Engineer: Let's start with the two chains. The target is a CX domain-containing protein from Caenorhabditis, possibly only one domain of it.
Target sequence: MNVSLISVLFFLVTSCEGYRRVHRIRYDSTQLRVYLFSDSNVTSTYFESQAQIYIIKHPTVPITFDNISYYWNGLFQKSEEAEKVCKYGLTELDVELFNARFSNGTNPAALFFECSKWDECCGTKCCNNITGFLVTYGIN
Starting binder, a 63-residue minibinder: SEKARRRKMRDKLMDQFEVLAKQYQKVRKKLANSGGGDAKKYRKQLRQLKKKMAKLVIQINAL

The predicted pose of the binder on its target:
Amino acid sequence: MNVSLISVLFFLVTSCEGYRRVHRIRYDSTQLRVYLFSDSNVTSTYFESQAQIYIIKHPTVPITFDNISYYWNGLFQKSEEAEKVCKYGLTELDVELFNARFSNGTNPAALFFECSKWDECCGTKCCNNITGFLVTYGIN
Amino acid sequence: SEKARRRKMRDKLMDQFEVLAKQYQKVRKKLANSGGGDAKKYRKQLRQLKKKMAKLVIQINAL
């Protein structure tokens, strides 16, 4: 087996995985899930563990992380200052959040949160939309 | 937090930029409709608005 061929295959596989990881981490729920589920004190603030599943303790109390308040679907409370509402639909890739339960046994479908009107909704984050706005007005 | 303060200042400057950008568009319409007598005035106003807007962009990008 040619050593050069093995090196090329390894590089191609490693590069594809690295690219996918970077794009996934930037805008998915990974950082929020790390915050919620890596520290038992944080986890127990929002969830009770029962039979290896997480039960949402107080659904009307938002999850606060990185200056964003995340509300479960149907429980969003708009602030007076917010101009844009963002929705993050939960999928199986959101693991602990996707498999969590309300007390009535149903699963959450989405997280809702607010960004400024000058931001874009970017997964679970607010990202800068300044360049897009400046292009819209034809300035630089 | 400092991040929150910078974001609030950014949004304040963007609100100011929007006001100037809308005024810029109004003066551009006046220039396009002028018969030539006021065109020099409107071009001067556009240059002044563009200077103010450029200064705001520099401040926004520094945050």
């Amino acid at each position: 087996m040619n050593v050069s061929l093995i090196s090329v295959l390894f590089f191609l596989v490693t590069s594809c995985e690295g690219y996918r990881r970077v794009h996934r981490i930037r805008y998915d729920s990974t950082q929020l899930r790390v915050y919620l589920f890596s520290d038992s004190n944080v986890t127990s603030t929002y969830f009770e563990s029962q039979a290896q599943i997480y039960i949402i303790k107080h659904p009307t109390v938002p999850i606060t992380f990185d200056n964003i308040s995340y509300y479960w679907n149907g429980l969003f409370q708009k602030s007076e200052e917010a101009e844009k509402v963002c929705k993050y639909g939960l999928t199986e890739l959101d693991v602990e959040l996707f498999n969590a339960r309300f007390s009535n046994g149903t699963n959450p479908a989405a997280l809702f949160f607010e960004c400024s009107k000058w931001d874009e909704c970017c997964g679970t984050k607010c990202c800068n939309n300044i360049t897009g706005f400046l292009v819209t007005y034809g300035i630089n | 937090s400092e991040k929150a303060r910078r974001r609030k200042m950014r949004d304040k400057l963007m609100d100011q930029f929007e006001v100037l950008a809308k005024q810029y568009q109004k003066v551009r319409k006046k220039l396009a409709n002028s018969g030539g007598g006021d065109a020099k005035k409107y071009r001067k106003q556009l240059r002044q608005l563009k200077k103010k807007m450029a200064k705001l962009v520099i401040q926004i990008n520094a945050l």

Analyst: These structures and binding calls are all computed; no laboratory affinity measurement supports them. The binder lays two helices on the target. Helix 1 spans a polar stretch, K117 to D119, and a greasy helix containing I130, F133, L134 and Y137. Helix 2 adds M53, V57 and I60 against I139, L134 and I130. The starting design is our first reference, and only a predicted improvement replaces it.

Engineer: The first round is A4K/D11N, both on helix 1. A4 grazes the target's N67, and D11 packs on W118. Would this variant bind more tightly or more loosely than the reference?

Analyst: More loosely, according to the prediction, so the reference stays. The model settles on no reliable pose, so the new contacts are unknown. D11N removes a negative charge and A4K adds a positive one; which matters more can't be separated.

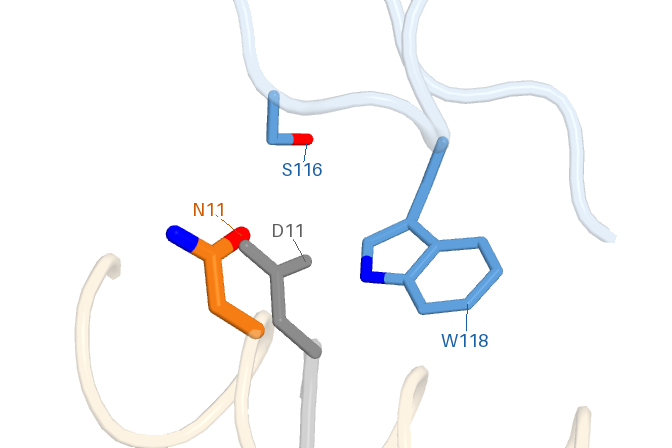
D11N beside the target's S116 and W118, with the old side chain gray, the new one orange and the target blue. Throughout, dashed lines are the polar contacts of just the one model drawn; some don't hold up in repeat predictions, and the text doesn't count them.

Engineer: Next is E18R/A21T/I60M. E18 forms a salt bridge with K117 and packs on W118 and F133; A21 packs on Y137, and I60, on helix 2, on I130. Does the trio weaken binding?

Analyst: Yes, by a wide margin in the prediction, and the reference is unchanged. Again there is no dependable pose. A likely contributor is E18R, which puts a positive charge near the target's K117, though three swaps came together.

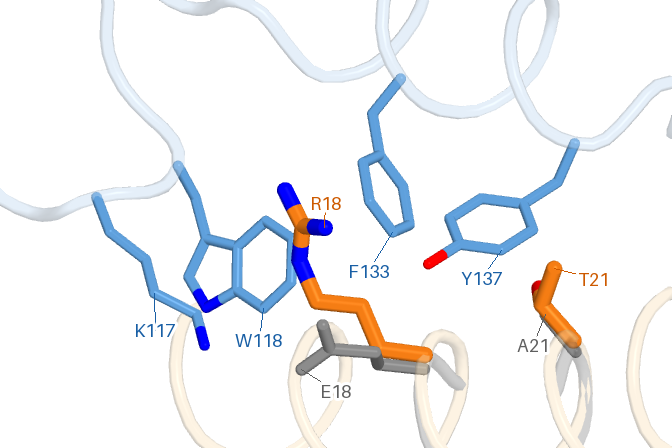
E18R and A21T laid onto the earlier pose, near K117, W118, F133 and Y137.

Engineer: Then E18D/Q25M. E18 has the contacts just described, and Q25 only brushes Y137. Will this let the binder engage the target more strongly?

Analyst: No, about as strongly, by the model's estimate, so it isn't carried forward. D18 keeps W118 but loses K117 and F133, perhaps because aspartate is shorter. M25 now packs on Y137, as does M53, which may offset the loss.

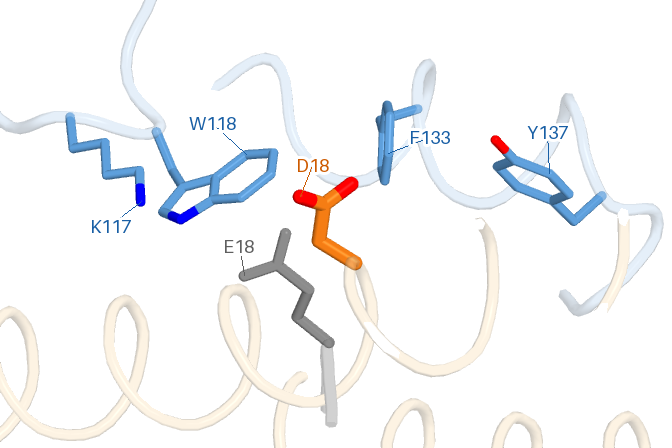
E18D, with K117, W118, F133 and Y137 of the target.

Engineer: Now E18Y/I60F. That replaces the partner of K117 and the isoleucine resting on I130. Is this a weaker binder?

Analyst: Yes, a weaker one as predicted, and the reference holds. The modelled pose is too uncertain to read contacts from. Tyrosine has no negative charge to offer K117, which may be part of it; I60F could contribute too.

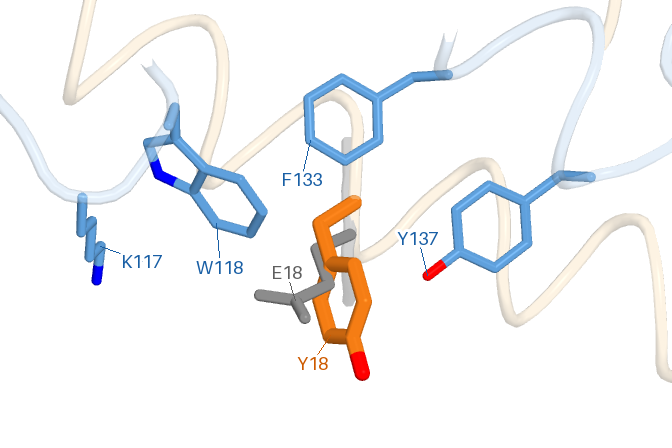
E18Y near K117, W118, F133 and Y137.

Engineer: The next round is R10Y/M14L/F17V, all on helix 1. R10 forms a salt bridge with D119 and packs on I130, M14 packs on W118, I130 and F133, and F17 on F133, L134 and I139. Does binding drop?

Analyst: It drops, in the prediction, and nothing is carried forward. No clear pose emerges. R10Y gives up the charge facing D119, and the other two swaps trim greasy side chains; any of these could be responsible.

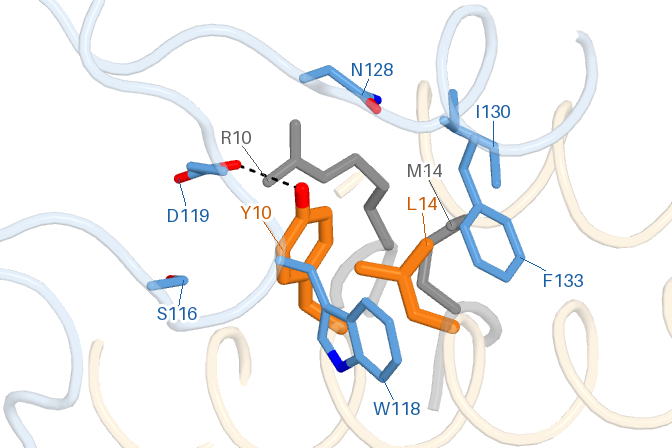
R10Y and M14L, with S116, W118, D119, N128, I130 and F133.

Engineer: What about R10K/A21M? R10 pairs with D119 and A21 sits on Y137. Tighter or looser?

Analyst: Much looser, the model predicts, so the reference remains. It gives no firm pose. Lysine keeps the positive charge, so charge loss can't be the explanation; methionine is far bulkier than alanine and may crowd position 21, but the pair isn't separated.

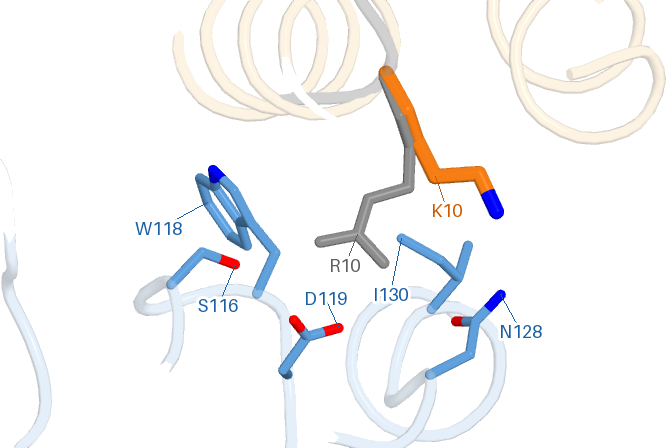
R10K laid onto the earlier pose, near S116, W118, D119, N128 and I130.

Engineer: A single swap now: D15G, in the middle of helix 1. D15 hydrogen-bonds to W118. Does losing its side chain weaken binding?

Analyst: Yes, it is predicted to, and D15 stays. The new pose is unreliable, but this swap stands alone, so the loss belongs to it. Glycine has no side chain to make that hydrogen bond, and it also tends to loosen helices.

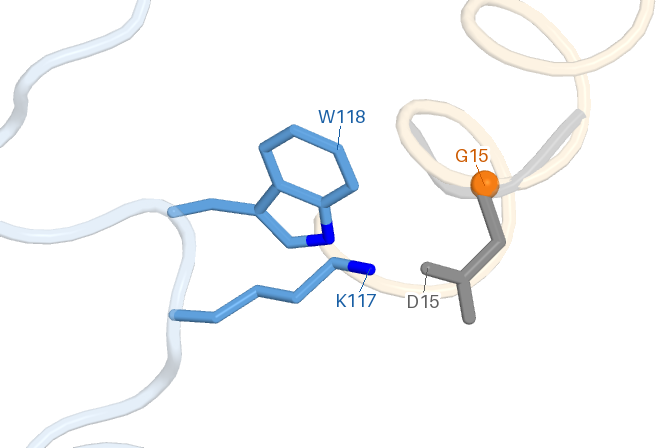
D15G laid onto the earlier pose, beside K117 and W118.

Engineer: Then R10H/D15L, changing the partners of D119 and W118 together. Will the binder engage more strongly?

Analyst: Less strongly, on the computed ranking, and the reference is kept. The contacts can't be read with confidence. Leucine can't replace aspartate's hydrogen bond, and histidine is a less dependable positive charge than arginine; either may matter.

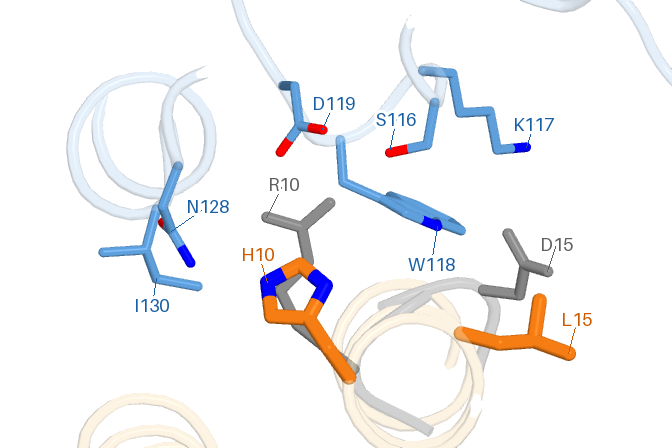
R10H and D15L, with S116, K117, W118, D119, N128 and I130.

Engineer: Another single swap, F17L. F17 packs on F133, L134 and I139. Does it make a weaker binder?

Analyst: Not weaker; stronger, in the prediction, and L17 joins the reference. L17 packs on I130 and F133. Around it, A21 reaches F133, Y24 reaches I139, and R28 hydrogen-bonds to the backbone of G138, while R10 leaves I130 and V57 leaves L134. The smaller side chain may let helix 1 settle better.

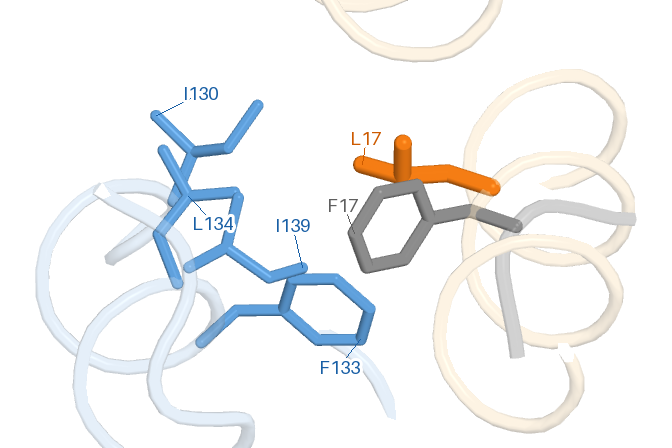
F17L, with I130, F133, L134 and I139.

Engineer: From that reference, D11G/L17Y/E18Q. D11 now hydrogen-bonds to S116 and packs on W118, L17 touches I130 and F133, and E18 touches W118 and F133. Does binding drop?

Analyst: Sharply, by the prediction, so all three are discarded. There is no trustworthy pose. D11G removes a side chain with two contacts, and L17Y brings back a large ring; the round can't assign shares.

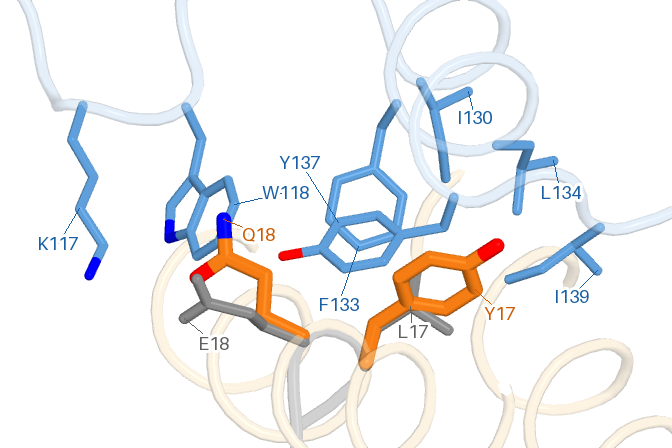
L17Y and E18Q laid onto the earlier pose, near K117, W118, I130, F133, L134, Y137 and I139.

Engineer: Over to helix 2 with V57I/N61M. V57 packs on I130, and N61 barely meets it. Tighter or looser?

Analyst: Tighter, as modelled, and both swaps are carried forward. I57 packs on F10 and I130, and M61 on V13. K50 and K51 also come to rest on I6, though L17 and I60 leave I130. Larger, greasier side chains plausibly suit this oily patch.

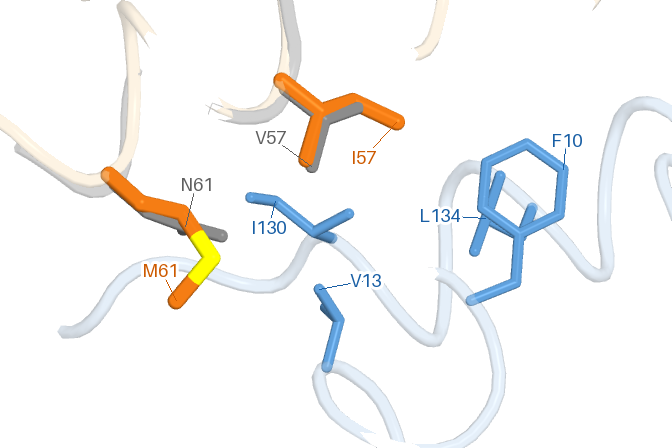
V57I and N61M, with the old binder laid onto the new pose, near F10, V13, I130 and L134.

Engineer: Back on helix 1, M14V/E18Y. M14 packs on W118 and F133; E18 packs on W118 and Y137 and hydrogen-bonds to Y137. Does this weaken binding?

Analyst: Yes, severely, in the prediction, and the reference stands. The pose is unresolved. Valine is shorter than methionine and tyrosine lacks glutamate's charge, so both are suspects.

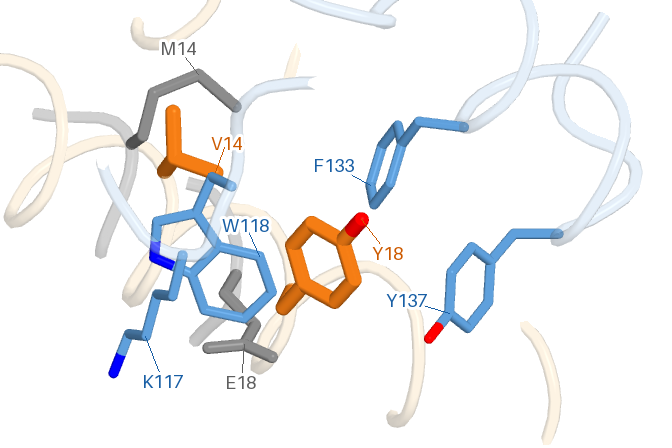
M14V and E18Y, with K117, W118, F133 and Y137.

Engineer: K3R alone, near the start of helix 1. K3 forms a salt bridge with D66. Will arginine engage the target more strongly?

Analyst: About as strongly, the prediction says, so K3 stays. R3 keeps the salt bridge and also packs on D66, while M61 loses V13. Since both residues are positively charged, near-equivalence makes sense.

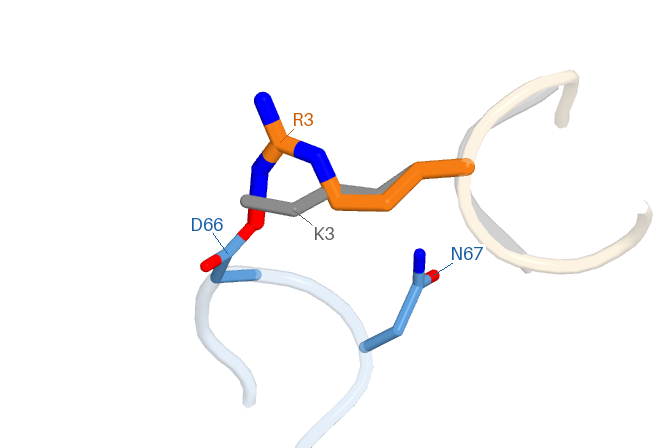
K3R beside D66 and N67.

Engineer: Now D15N/K51P/I57A. D15 hydrogen-bonds to W118, K51 packs on I6, and I57 on F10 and I130. Is this a weaker binder?

Analyst: Yes, far weaker by prediction, and none of it is kept. N15 retains its hydrogen bond to W118, but P51 has no steady contact and A57 touches only L9. Alanine is probably too small here, and proline commonly disrupts a helix; the two can't be told apart.

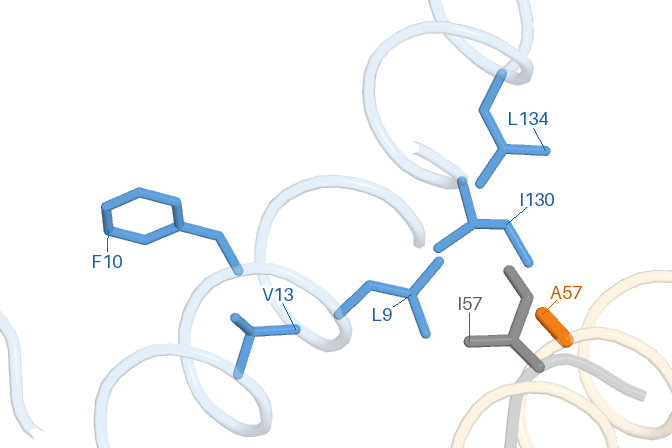
I57A, with L9, F10, V13, I130 and L134.

Engineer: Next, L17M/I58V. L17 packs on F133 and I58 on L9. Does binding drop?

Analyst: No, it climbs, in the model's view, and both swaps enter the reference. M17 still packs on F133 and V58 still packs on L9, so the contacts don't explain the gain.

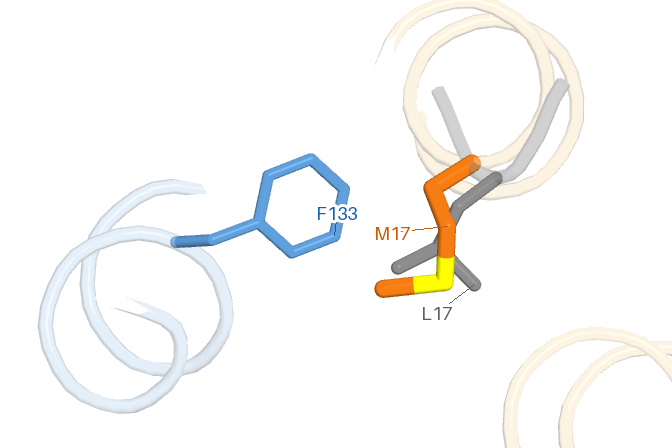
L17M against F133.

Engineer: Then A4L/V19P/R28K on helix 1. A4 grazes N67, V19 touches nothing steadily, and R28 hydrogen-bonds to the backbone of G138. Tighter or looser?

Analyst: Tighter again, as predicted, and all three are carried forward. L4 packs on N67, K28 keeps the G138 hydrogen bond, and P19 still touches nothing. K22 gains Y137 as E18 leaves it. Leucine's extra size may help at position 4, but the swaps aren't separated.

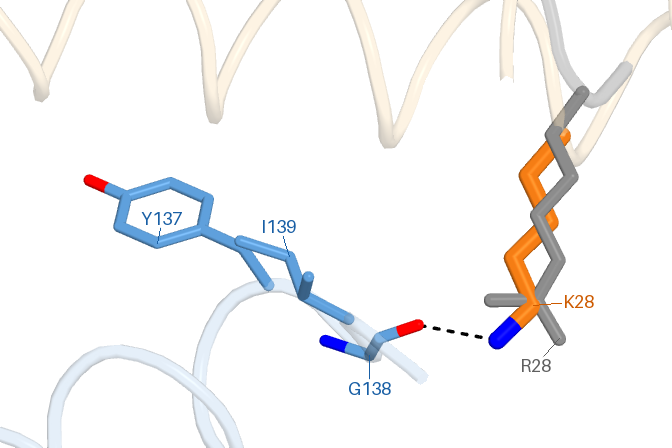
R28K, with Y137, G138 and I139.

Engineer: And M17L/M61L? M17 packs on F133 and M61 on V13. Does putting leucine at both weaken binding?

Analyst: It does, on the prediction, so the reference keeps both methionines. L17 still meets F133, but L61 only skims L9 and V13, perhaps because leucine is shorter. K3 no longer packs on D66 and I57 loses L9, despite new contacts from M14 and K50.

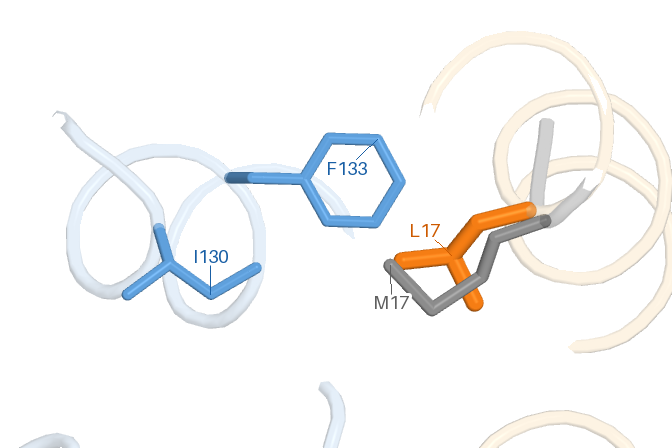
M17L, with I130 and F133.

Engineer: So which design ends up best?

Analyst: The reference from the A4L/V19P/R28K round, predicted to bind far more strongly than the starting design.
Final sequence: SEKLRRRKMRDKLMDQMEPLAKQYQKVKKKLANSGGGDAKKYRKQLRQLKKKMAKLIVQIMAL

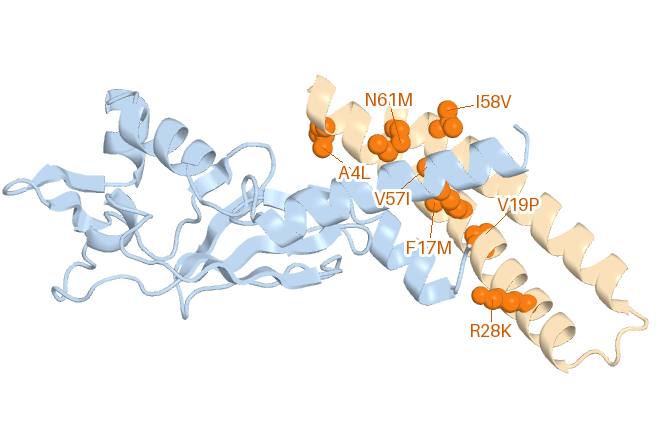
The whole final complex, target pale blue and binder pale orange, with side chains that differ from the start as orange spheres.

Engineer: What does this target want from a binder?

Analyst: On helix 1, the predictions favor positive charge at K3, R7 and R10, facing D66 and D119. K3R is neutral, but every swap at R10 came in a losing round, even lysine, always with company. They favor keeping D11 and D15 by S116 and W118; only D15G isolates a loss. Position 18 favors an acid near K117: aspartate roughly held level, while arginine, tyrosine and glutamine appeared only in losing rounds.

Position 17 wants a medium, flexible greasy side chain against F133. Leucine beats phenylalanine on its own, and methionine came in with a further gain; valine and tyrosine fell in mixed rounds. M14 and small A21 are best left alone, with the same caveat.

On helix 2, greasy side chains suit L9, F10, V13 and I130: isoleucine at 57, valine at 58, methionine at 61. Avoid shrinking 57 to alanine, and be wary of proline at 51. P19 was tolerated where nothing touches the target, which is no general license for proline in a helix.